The starting design was a 123-residue nanobody directed at a reverse transcriptase-like protein from Archaea. The effects described here, structures and outcomes alike, came from computation rather than measurement and may not hold for real binding.

Target: MKIWVDGAGALLEGQKAKSCVVFEDGDVKVTRYDRGTNNEMEYTALLQALSDPRGDSATIYTDSQLLVGQLTKGWKVRAGNLRPLNERAKALLDERKATLIWIPREENRAGKVLEKDK

Starting design: QVKLEESGGGSVQAGGSLRLSCAASGHIDSISDMGWFRQVPGKEREGVARILLIGGLTWYADSVRDRFTISQDNAKNTVYLQMNSLKLEDTAIYYCTLGRPGFYSSDPPPAVWGQGTQVTVSS

Folding the sequences together gives this model.
């Protein structure tokens, strides 16, 4: 299964932080929170994809260099709020035997959903 | 199967405070949201607050934002709803809820519901 993930932090007061997961079968999932950084939402979207039954052996696409760097290239996780998300994502990637792949933002179907979402 | 047990409901005068608790039994995936819905008799259930167990990100309905606070005790699989500055319109049955792993806010209602606890606000 191919899955696209994207996150958007709450940049302005009154805006919601969002996670988005787009499945190859056409299913689209968006979740909103009152607060969250871009990186927290990128991790949240990935964790949601990995926790879905369709995440088993999935190829998961992200436009987040931080996600790919911290999960596949040994980049350090210095932010305390990201550490538990990173640890769980590493465990799930291994458990589900999923593959995380970087793609340009213009190719990320989940990013297009968030651009149209209010 | 996961079961949810609410406690802390009751009667209070307007302007007062109550604290609801919800303990979950069974296995819970940390990528699940726990939260609260409420129902006034004759009306549809509405979301009140939720917390993503991993990382503690929260959401509140506009009607309760800044008056209600959701929090968690990860070690006890328990979430709390601190309700301050209570208003007459907060009178409802409050239900603890658990989303499935991968559950999203755009999906159908949460998969697991508690029995509900009555909150009554009087003048």
């Amino acid at each position: 299964m191919k899955i696209w993930v994207d996150g958007a932090g709450a940049l302005l007061e009154g805006q919601k932080a969002k996670s988005c997961v787009v499945f190859e079968d056409g299913d689209v999932k968006v979740t909103r929170y009152d607060r969250g950084t871009n990186n927290e939402m990128e991790y949240t979207a990935l964790l949601q994809a990995l926790s879905d039954p369709r995440g088993d052996s999935a190829t998961i696409y992200t436009d987040s260099q931080l996600l790919v760097g911290q999960l596949t290239k040994g980049w350090k996780v210095r932010a305390g709020n990201l550490r538990p998300l990173n640890e769980r994502a590493k465990a799930l990637l291994d458990e589900r035997k999923a593959t995380l792949i970087w793609i340009p933002r213009e190719e990320n179907r989940a990013g297009k959903v968030l651009e149209k979402d209010k | 199967q996961v079961k949810l047990e609410e406690s802390g409901g009751g009667s209070v005068q307007a302007g007062g405070s109550l604290r609801l608790s919800c303990a979950a039994s069974g296995h819970i995936d940390s990528i699940s949201d726990m939260g609260w819905f409420r129902q006034v008799p004759g009306k549809e259930r509405e979301g009140v607050a939720r917390i993503l167990l991993i990382g503690g990100l929260t959401w509140y309905a506009d009607s309760v934002r800044d008056r209600f606070t959701i929090s968690q005790d990860n070690a006890k699989n328990t979430v709390y709803l601190q309700m301050n500055s209570l208003k007459l319109e907060d009178t409802a049955i409050y239900y603890c809820t658990l989303g499935r792993p991968g559950f999203y806010s755009s999906d159908p209602p949460p998969a697991v519901w508690g029995q509900g606890t009555q909150v009554t606000v009087s003048s």

Numbering runs sequentially along each chain, not by an antibody scheme.

The binder sat across a target strand and two neighboring helices. In CDR1, D29 formed a salt bridge with target R88, I31 lay against target L47 and Q48, and D33 hydrogen-bonded to target Y33. In CDR2, L52 and L57 also met target Y33, with L57 reaching target M41, while I54 rested on target L85 and R88. Binder R50 hydrogen-bonded to the backbone of target R32. Target D34 made hydrogen bonds with binder T58 and Y60 and a salt bridge with framework R65, which also lay near the like-charged target K16.

## Candidate 1: position 106

The CDR3 edit S106->K left predicted binding about the same. Neither serine nor lysine kept a steady contact with the target, so the added positive charge had no apparent partner. The starting design remained the best so far.

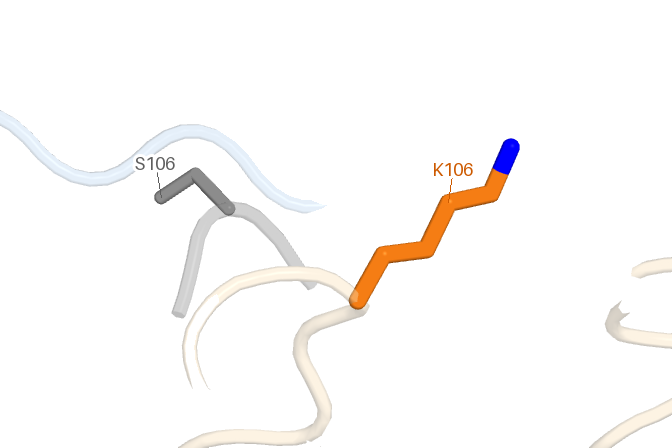
S106->K with the old binder overlaid on the new pose, old side chain gray and new orange; target residues, blue in these close-ups, are too distant to appear. In every panel, a dashed line is a polar contact in that particular model; a bond that most other predictions lack is treated as absent in the text.

## Candidate 2: positions 57 and 104

With L57->R in CDR2 and Y104->F in CDR3, predicted binding was far weaker. Binder L57 had rested on target Y33 and M41, whereas Y104 only grazed target T31. The variant could not be placed reliably. Arginine may have suited that largely nonpolar patch poorly, but the loss of the tyrosine hydroxyl was not tested separately. Neither edit was kept.

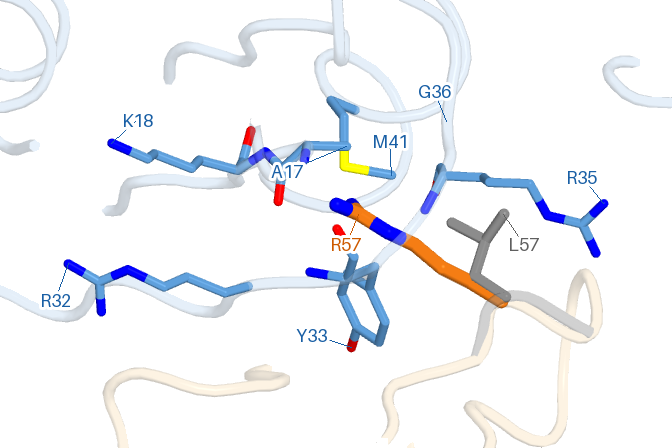
L57->R overlaid on the earlier pose, near target R32, Y33, R35 and M41.

## Candidate 3: positions 57 and 102

Pairing L57->R with the CDR3 edit G102->N sent computed binding sharply down. Binder G102 had only brushed target Q48 and S51, and again no reliable pose emerged. The shared arginine cast suspicion on position 57, although replacing a flexible glycine could have carried its own cost. Both edits were dropped.

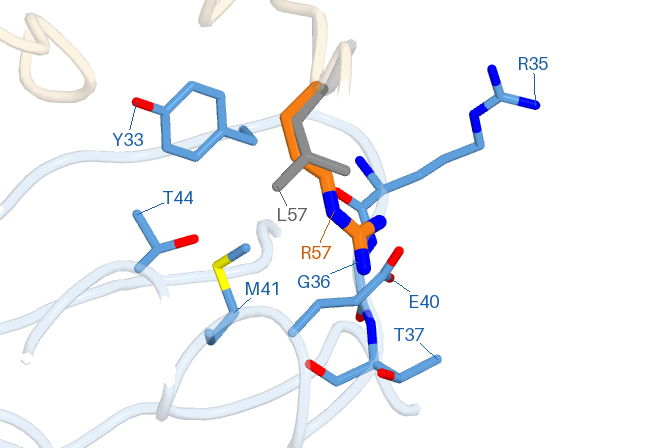
L57->R overlaid on the earlier pose, among target Y33, R35, E40, M41 and T44.

## Candidate 4: positions 31 and 106

The modelled interaction got weaker with I31->L in CDR1 and S106->D in CDR3. Leucine kept the contact with target L47 but exchanged target Q48 for R88, and the new aspartate found no steady partner. Binder Y104 settled against target T31 and Y33, while binder D33 lost its hydrogen bond to target Y33. That polar contact may have been worth more than the added packing. The starting design stayed ahead.

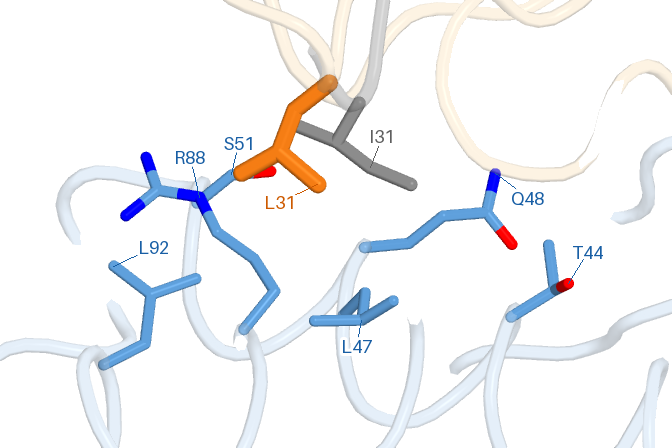
I31->L beside target L47, Q48, S51 and R88.

## Candidate 5: positions 55 and 108

G55->A in CDR2 together with P108->L in CDR3 was computed to be favorable. Neither original residue had a steady target contact. Afterward, alanine lightly touched target L85 and leucine lightly touched target K29. Such marginal contacts hardly explained the gain; both edits alter backbone flexibility, so loop shape may have mattered. This became the best design so far.

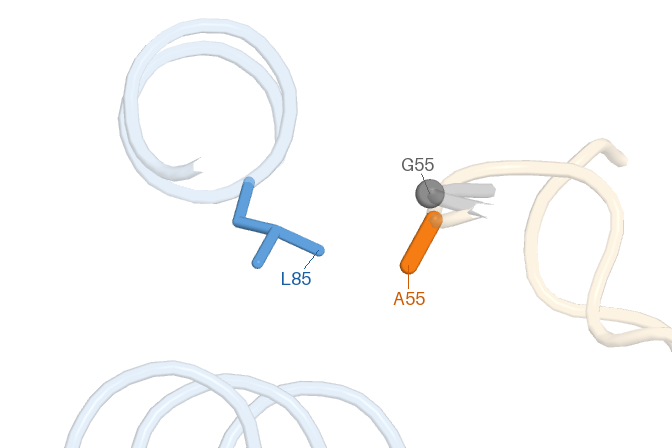
G55->A next to target L85.

## Candidate 6: positions 54 and 103

Predicted binding was much weaker after I54->N in CDR2 and F103->W in CDR3. Binder I54 had nestled against target P84, L85 and R88, while F103 barely reached target Q48. No dependable pose was found for the variant. A polar amide would be a poor match for proline and leucine, though the bulkier tryptophan could also have interfered. Neither edit went forward.

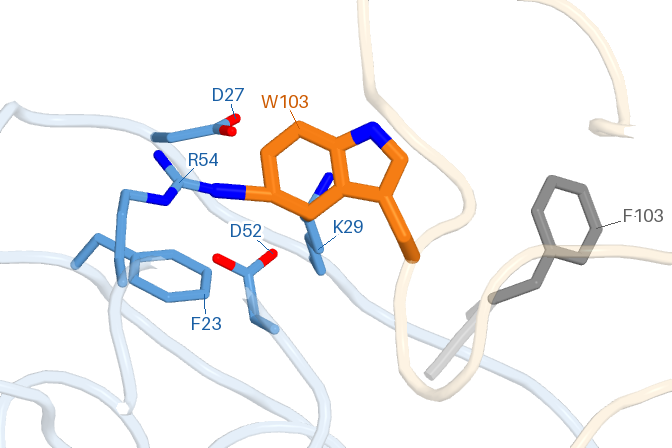
F103->W with target F23, D27, K29, D52 and R54.

## Candidate 7: positions 57 and 105

Computed binding went down with L57->M in CDR2 and S105->N in CDR3. Where leucine had met target Y33, methionine also reached target E40 and M41. Binder S105 had skimmed target V30 and T31, and asparagine skimmed only V30. The contacts did not explain the decline, a reminder that touching more residues need not mean fitting better. The pair was set aside.

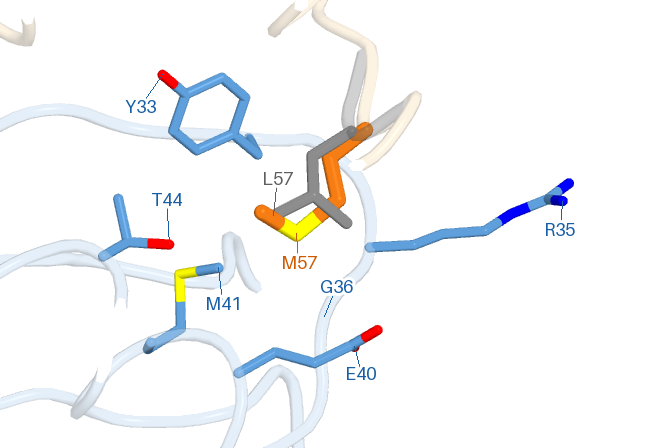
L57->M among target Y33, E40, M41 and T44.

## Candidate 8: positions 31 and 102

I31->N in CDR1 and G102->R in CDR3 made the modelled interaction far weaker. Asparagine hydrogen-bonded to target Q48 in place of isoleucine's packing against target L47 and S51. Arginine grazed target T31, away from glycine's former neighbors, target Q48 and S51.

The whole pose shifted. Binder R50 gained a salt bridge to target D34, and binder I54 moved onto target L47 and Q48. However, binder D29, D33 and R50 lost their bonds to target R88, Y33 and R32, respectively. The new contacts apparently could not replace that network, and both edits were discarded.

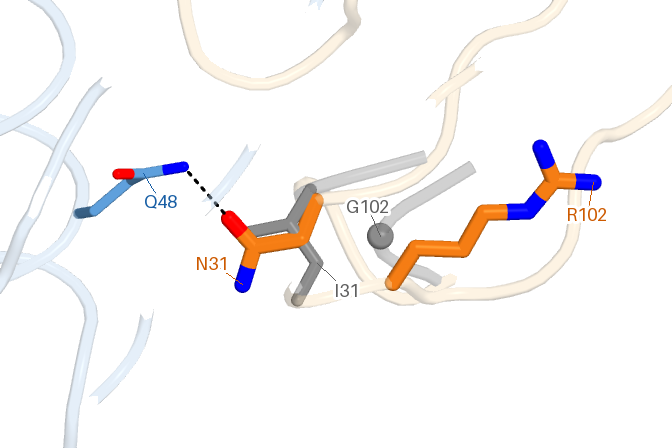
I31->N and G102->R with target Q48, the old binder overlaid on the new pose.

## Candidate 9: positions 31 and 106

With I31->V in CDR1 and S106->D in CDR3, predicted binding was stronger. The smaller valine stayed on target L47 and gave up target S51. Unlike serine, binder D106 engaged the strand, making a backbone-to-backbone hydrogen bond with target V30 and both packing and a salt bridge with target R32. Binder L52 also gained contact with target T44.

The same aspartate had found no partner in candidate 4, so its usefulness seemed to depend on the rest of the binder. Both edits joined the best design so far.

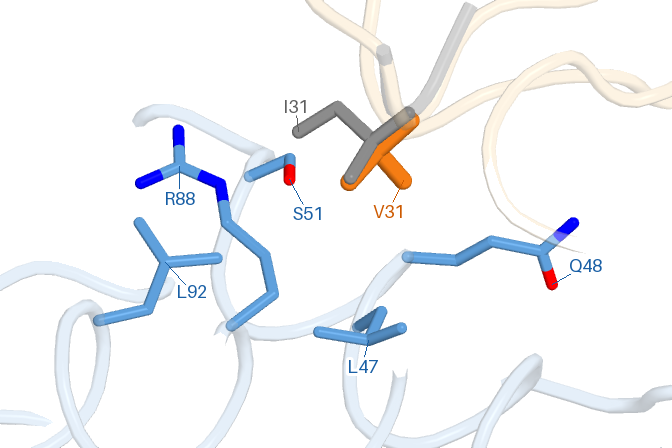
I31->V beside target L47, Q48, S51 and R88.

## Candidate 10: position 33

On its own, the CDR1 edit D33->A was computed to be unfavorable. Aspartate had both hydrogen-bonded to and pressed against target Y33, and alanine did neither. Binder L52 also lost target T44, although binder L57 picked up target M41. This single edit suggested that the tyrosine needed a polar partner long enough to reach it. Binder D33 was retained.

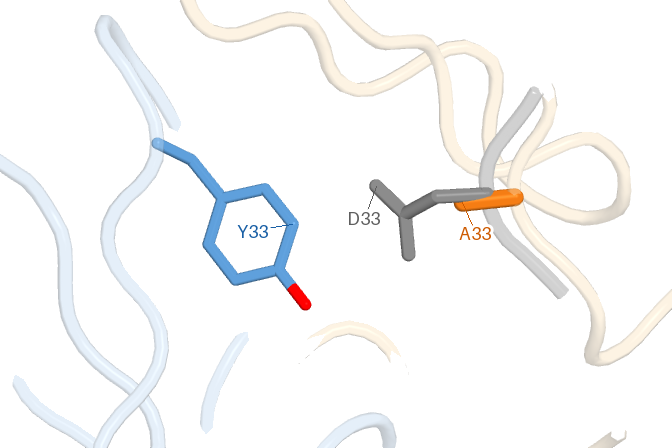
D33->A opposite target Y33.

## Candidate 11: positions 103 and 106

The CDR3 edits F103->R and D106->S weakened the modelled interaction. Phenylalanine had lain against target K29 and D52, but arginine held no steady contact, despite that nearby acid. Returning to serine removed the links to target V30 and R32. Binder L57 gained target M41, yet with both CDR3 positions disengaged, the cost could not be assigned to either. Neither edit was adopted.

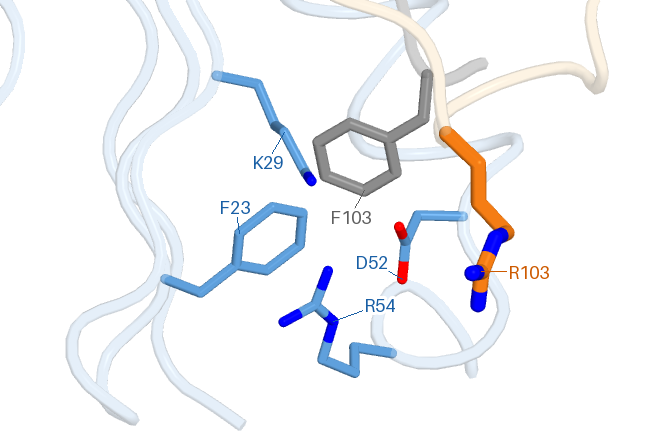
F103->R near target F23, K29, D52 and R54.

## Candidate 12: position 58

Computed binding went up with the single CDR2 edit T58->P. Proline preserved the backbone hydrogen bond to target D34 and added packing against target R35. Nearby, binder I54 gained target P84, and binder L57 gained target G36 and E40. In CDR3, F103 left target K29 and Y104 lost a backbone hydrogen bond to target T31.

Proline has no backbone NH, but its carbonyl can still accept a hydrogen bond, and its ring may have held CDR2 in a shape suited to the target. This became the best design so far.

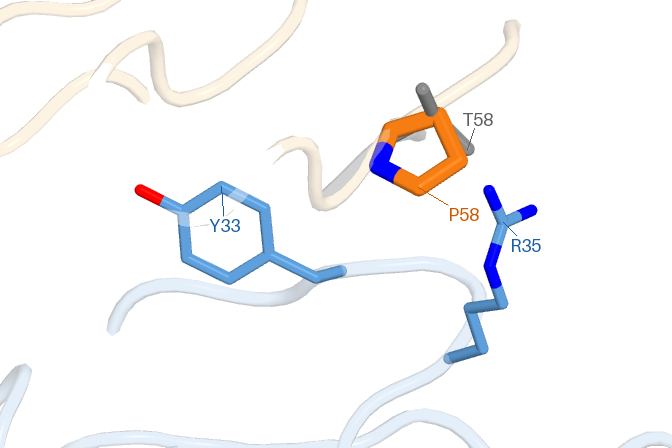
T58->P beside target Y33 and R35.

## Candidate 13: positions 50 and 103

R50->S in CDR2 with F103->A in CDR3 gave weaker predicted binding. Arginine had bonded to the backbone of target R32, and phenylalanine had by now settled on target T44 and Q48. Neither short replacement kept a steady contact, probably for lack of reach. Binder I54 gained target L47, but binder D33 lost packing on target Y33, and binder Y104 lost target F23 and its hydrogen bond to target D52. The edits were not kept.

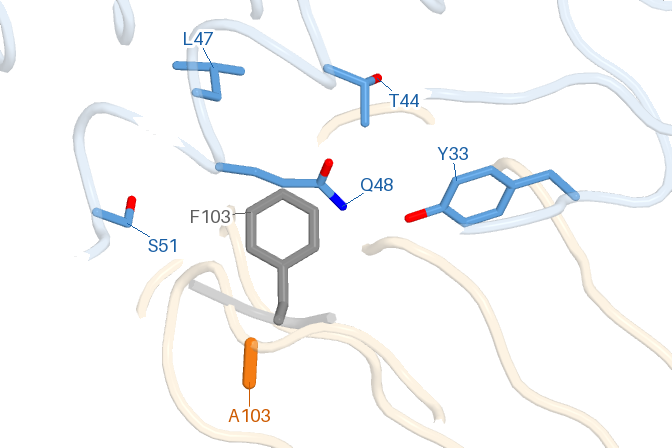
F103->A facing target Y33, T44, L47, Q48 and S51.

## Candidate 14: positions 52 and 54

The modelled interaction got much weaker with L52->V and I54->L, both in CDR2. Valine kept target Y33 but no longer reached T44, and leucine kept target L85 and R88 but not P84. Binder D33 also lost its hold on target Y33, and binder L57 lost target G36. Both edits preserved hydrophobic character, so length and branching appeared to matter here. The best design so far stood.

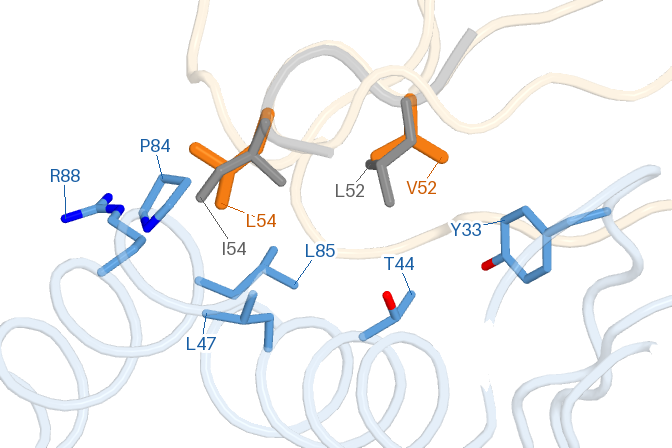
I54->L and L52->V against target Y33, T44, P84, L85 and R88.

## Candidate 15: position 33

Predicted binding was essentially unchanged by D33->E in CDR1. Glutamate reproduced aspartate's hydrogen bond and packing with target Y33. Binder F103 gained target K29, while binder Y104 lost packing on target V21, F23 and K29. Read alongside the alanine result, this suggested that the carboxylate mattered more than its exact reach. Aspartate stayed.

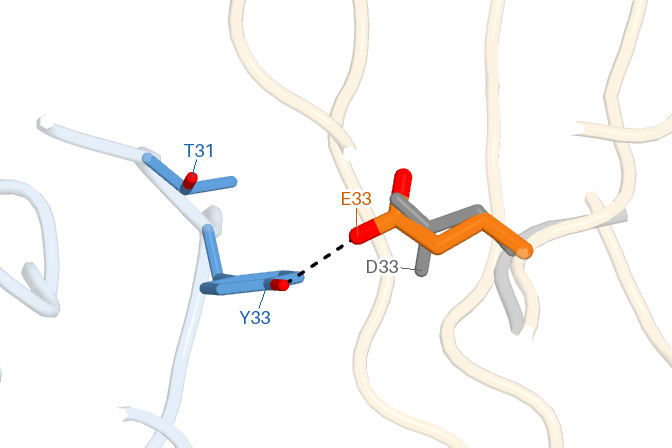
D33->E near target T31 and Y33.

## Candidate 16: positions 56 and 106

Combining G56->E in CDR2 with D106->V in CDR3 was computed to be unfavorable. Position 56 went from brushing target R35 to making a backbone hydrogen bond with it. Valine, however, lost aspartate's packing on target T31 and its hydrogen bond and salt bridge with target R32. Binder F103 gained target D52, but binder D33 lost packing on target Y33, and binder Y104 left target V21 and F23. The missing charge pair was a plausible cause, though not an isolated one. Both edits were dropped.

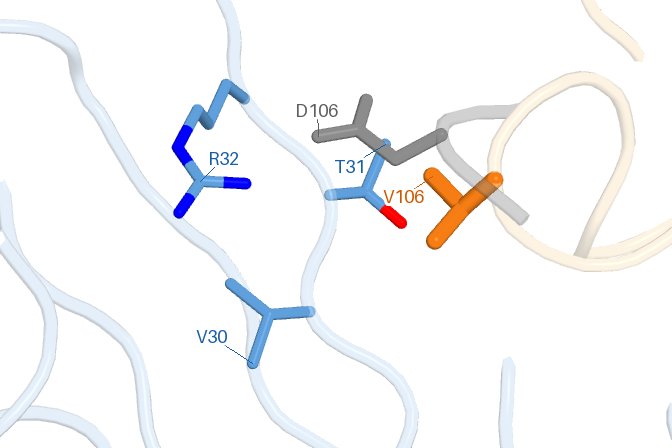
D106->V alongside target V30, T31 and R32.

## Candidate 17: positions 57 and 58

Computed binding fell steeply with the CDR2 edits L57->D and P58->W. Leucine had lain against target Y33, R35, G36 and E40, and proline had engaged target D34 and R35. The variant had no trustworthy pose. Aspartate may have been repelled by target E40, and tryptophan would have replaced a compact, rigid residue with a bulky one. Neither was carried forward.

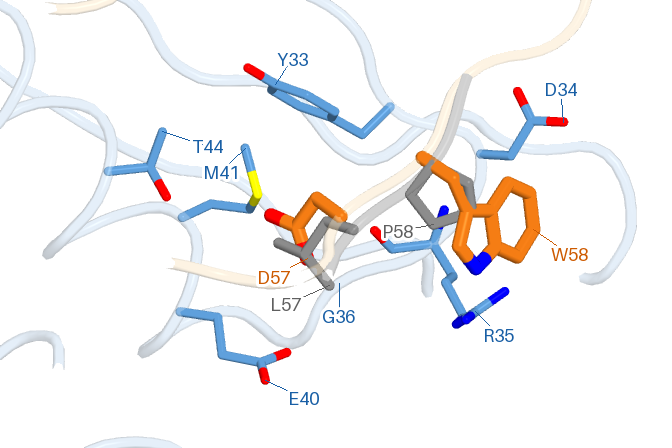
L57->D and P58->W overlaid on the earlier pose, with target Y33, D34, R35, G36 and E40.

## The resulting design and what the target wants

The overall best was candidate 12, carrying I31->V, G55->A, T58->P, S106->D and P108->L. Its predicted binding was far stronger than the starting design's, and its interface was modelled with confidence.

Final design: QVKLEESGGGSVQAGGSLRLSCAASGHIDSVSDMGWFRQVPGKEREGVARILLIAGLPWYADSVRDRFTISQDNAKNTVYLQMNSLKLEDTAIYYCTLGRPGFYSDDLPPAVWGQGTQVTVSS

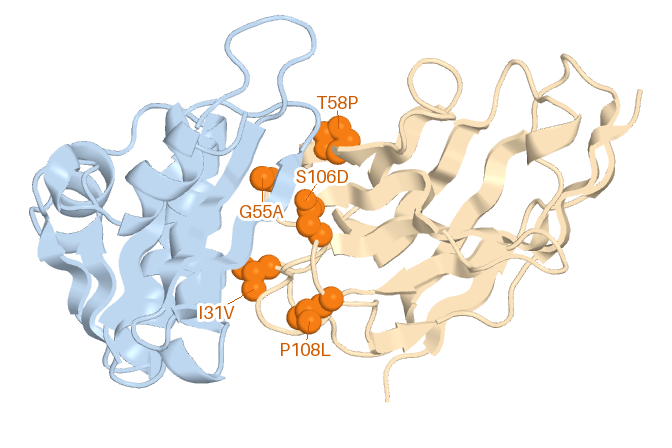
The whole final complex, with the target pale blue, the binder pale orange and side chains that differ from the start as orange spheres.

Along the target strand, the predictions favored well-placed polar groups: an acid at binder 33 for target Y33, arginine at binder 50 for the backbone of target R32, and aspartate at binder 106 for the R32 side chain. Proline was favored at binder 58, beside target D34 and R35. The salt bridges from binder D29 to target R88 and from binder R65 to target D34 were present at both start and finish, but neither residue was edited.

Against the helices and the adjoining surface, the predictions favored closely fitted hydrophobic side chains: binder V31 on target L47, L52 on target Y33 and T44, I54 on target P84, L85 and R88, and L57 between target Y33 and E40. In CDR3, aromatics suited the site, with F103 on target T44 and Q48, and Y104 lying on target V21, F23 and K29 while hydrogen-bonding to target Q48 and D52.

The predictions argued against removing the acid at binder 33. Less directly, since these edits came in pairs, they disfavored charge at binder 57, polar residues at 31 and 54, reshaping 52 and 54, replacing G102 or F103, and shortening R50 or giving up the acid at 106.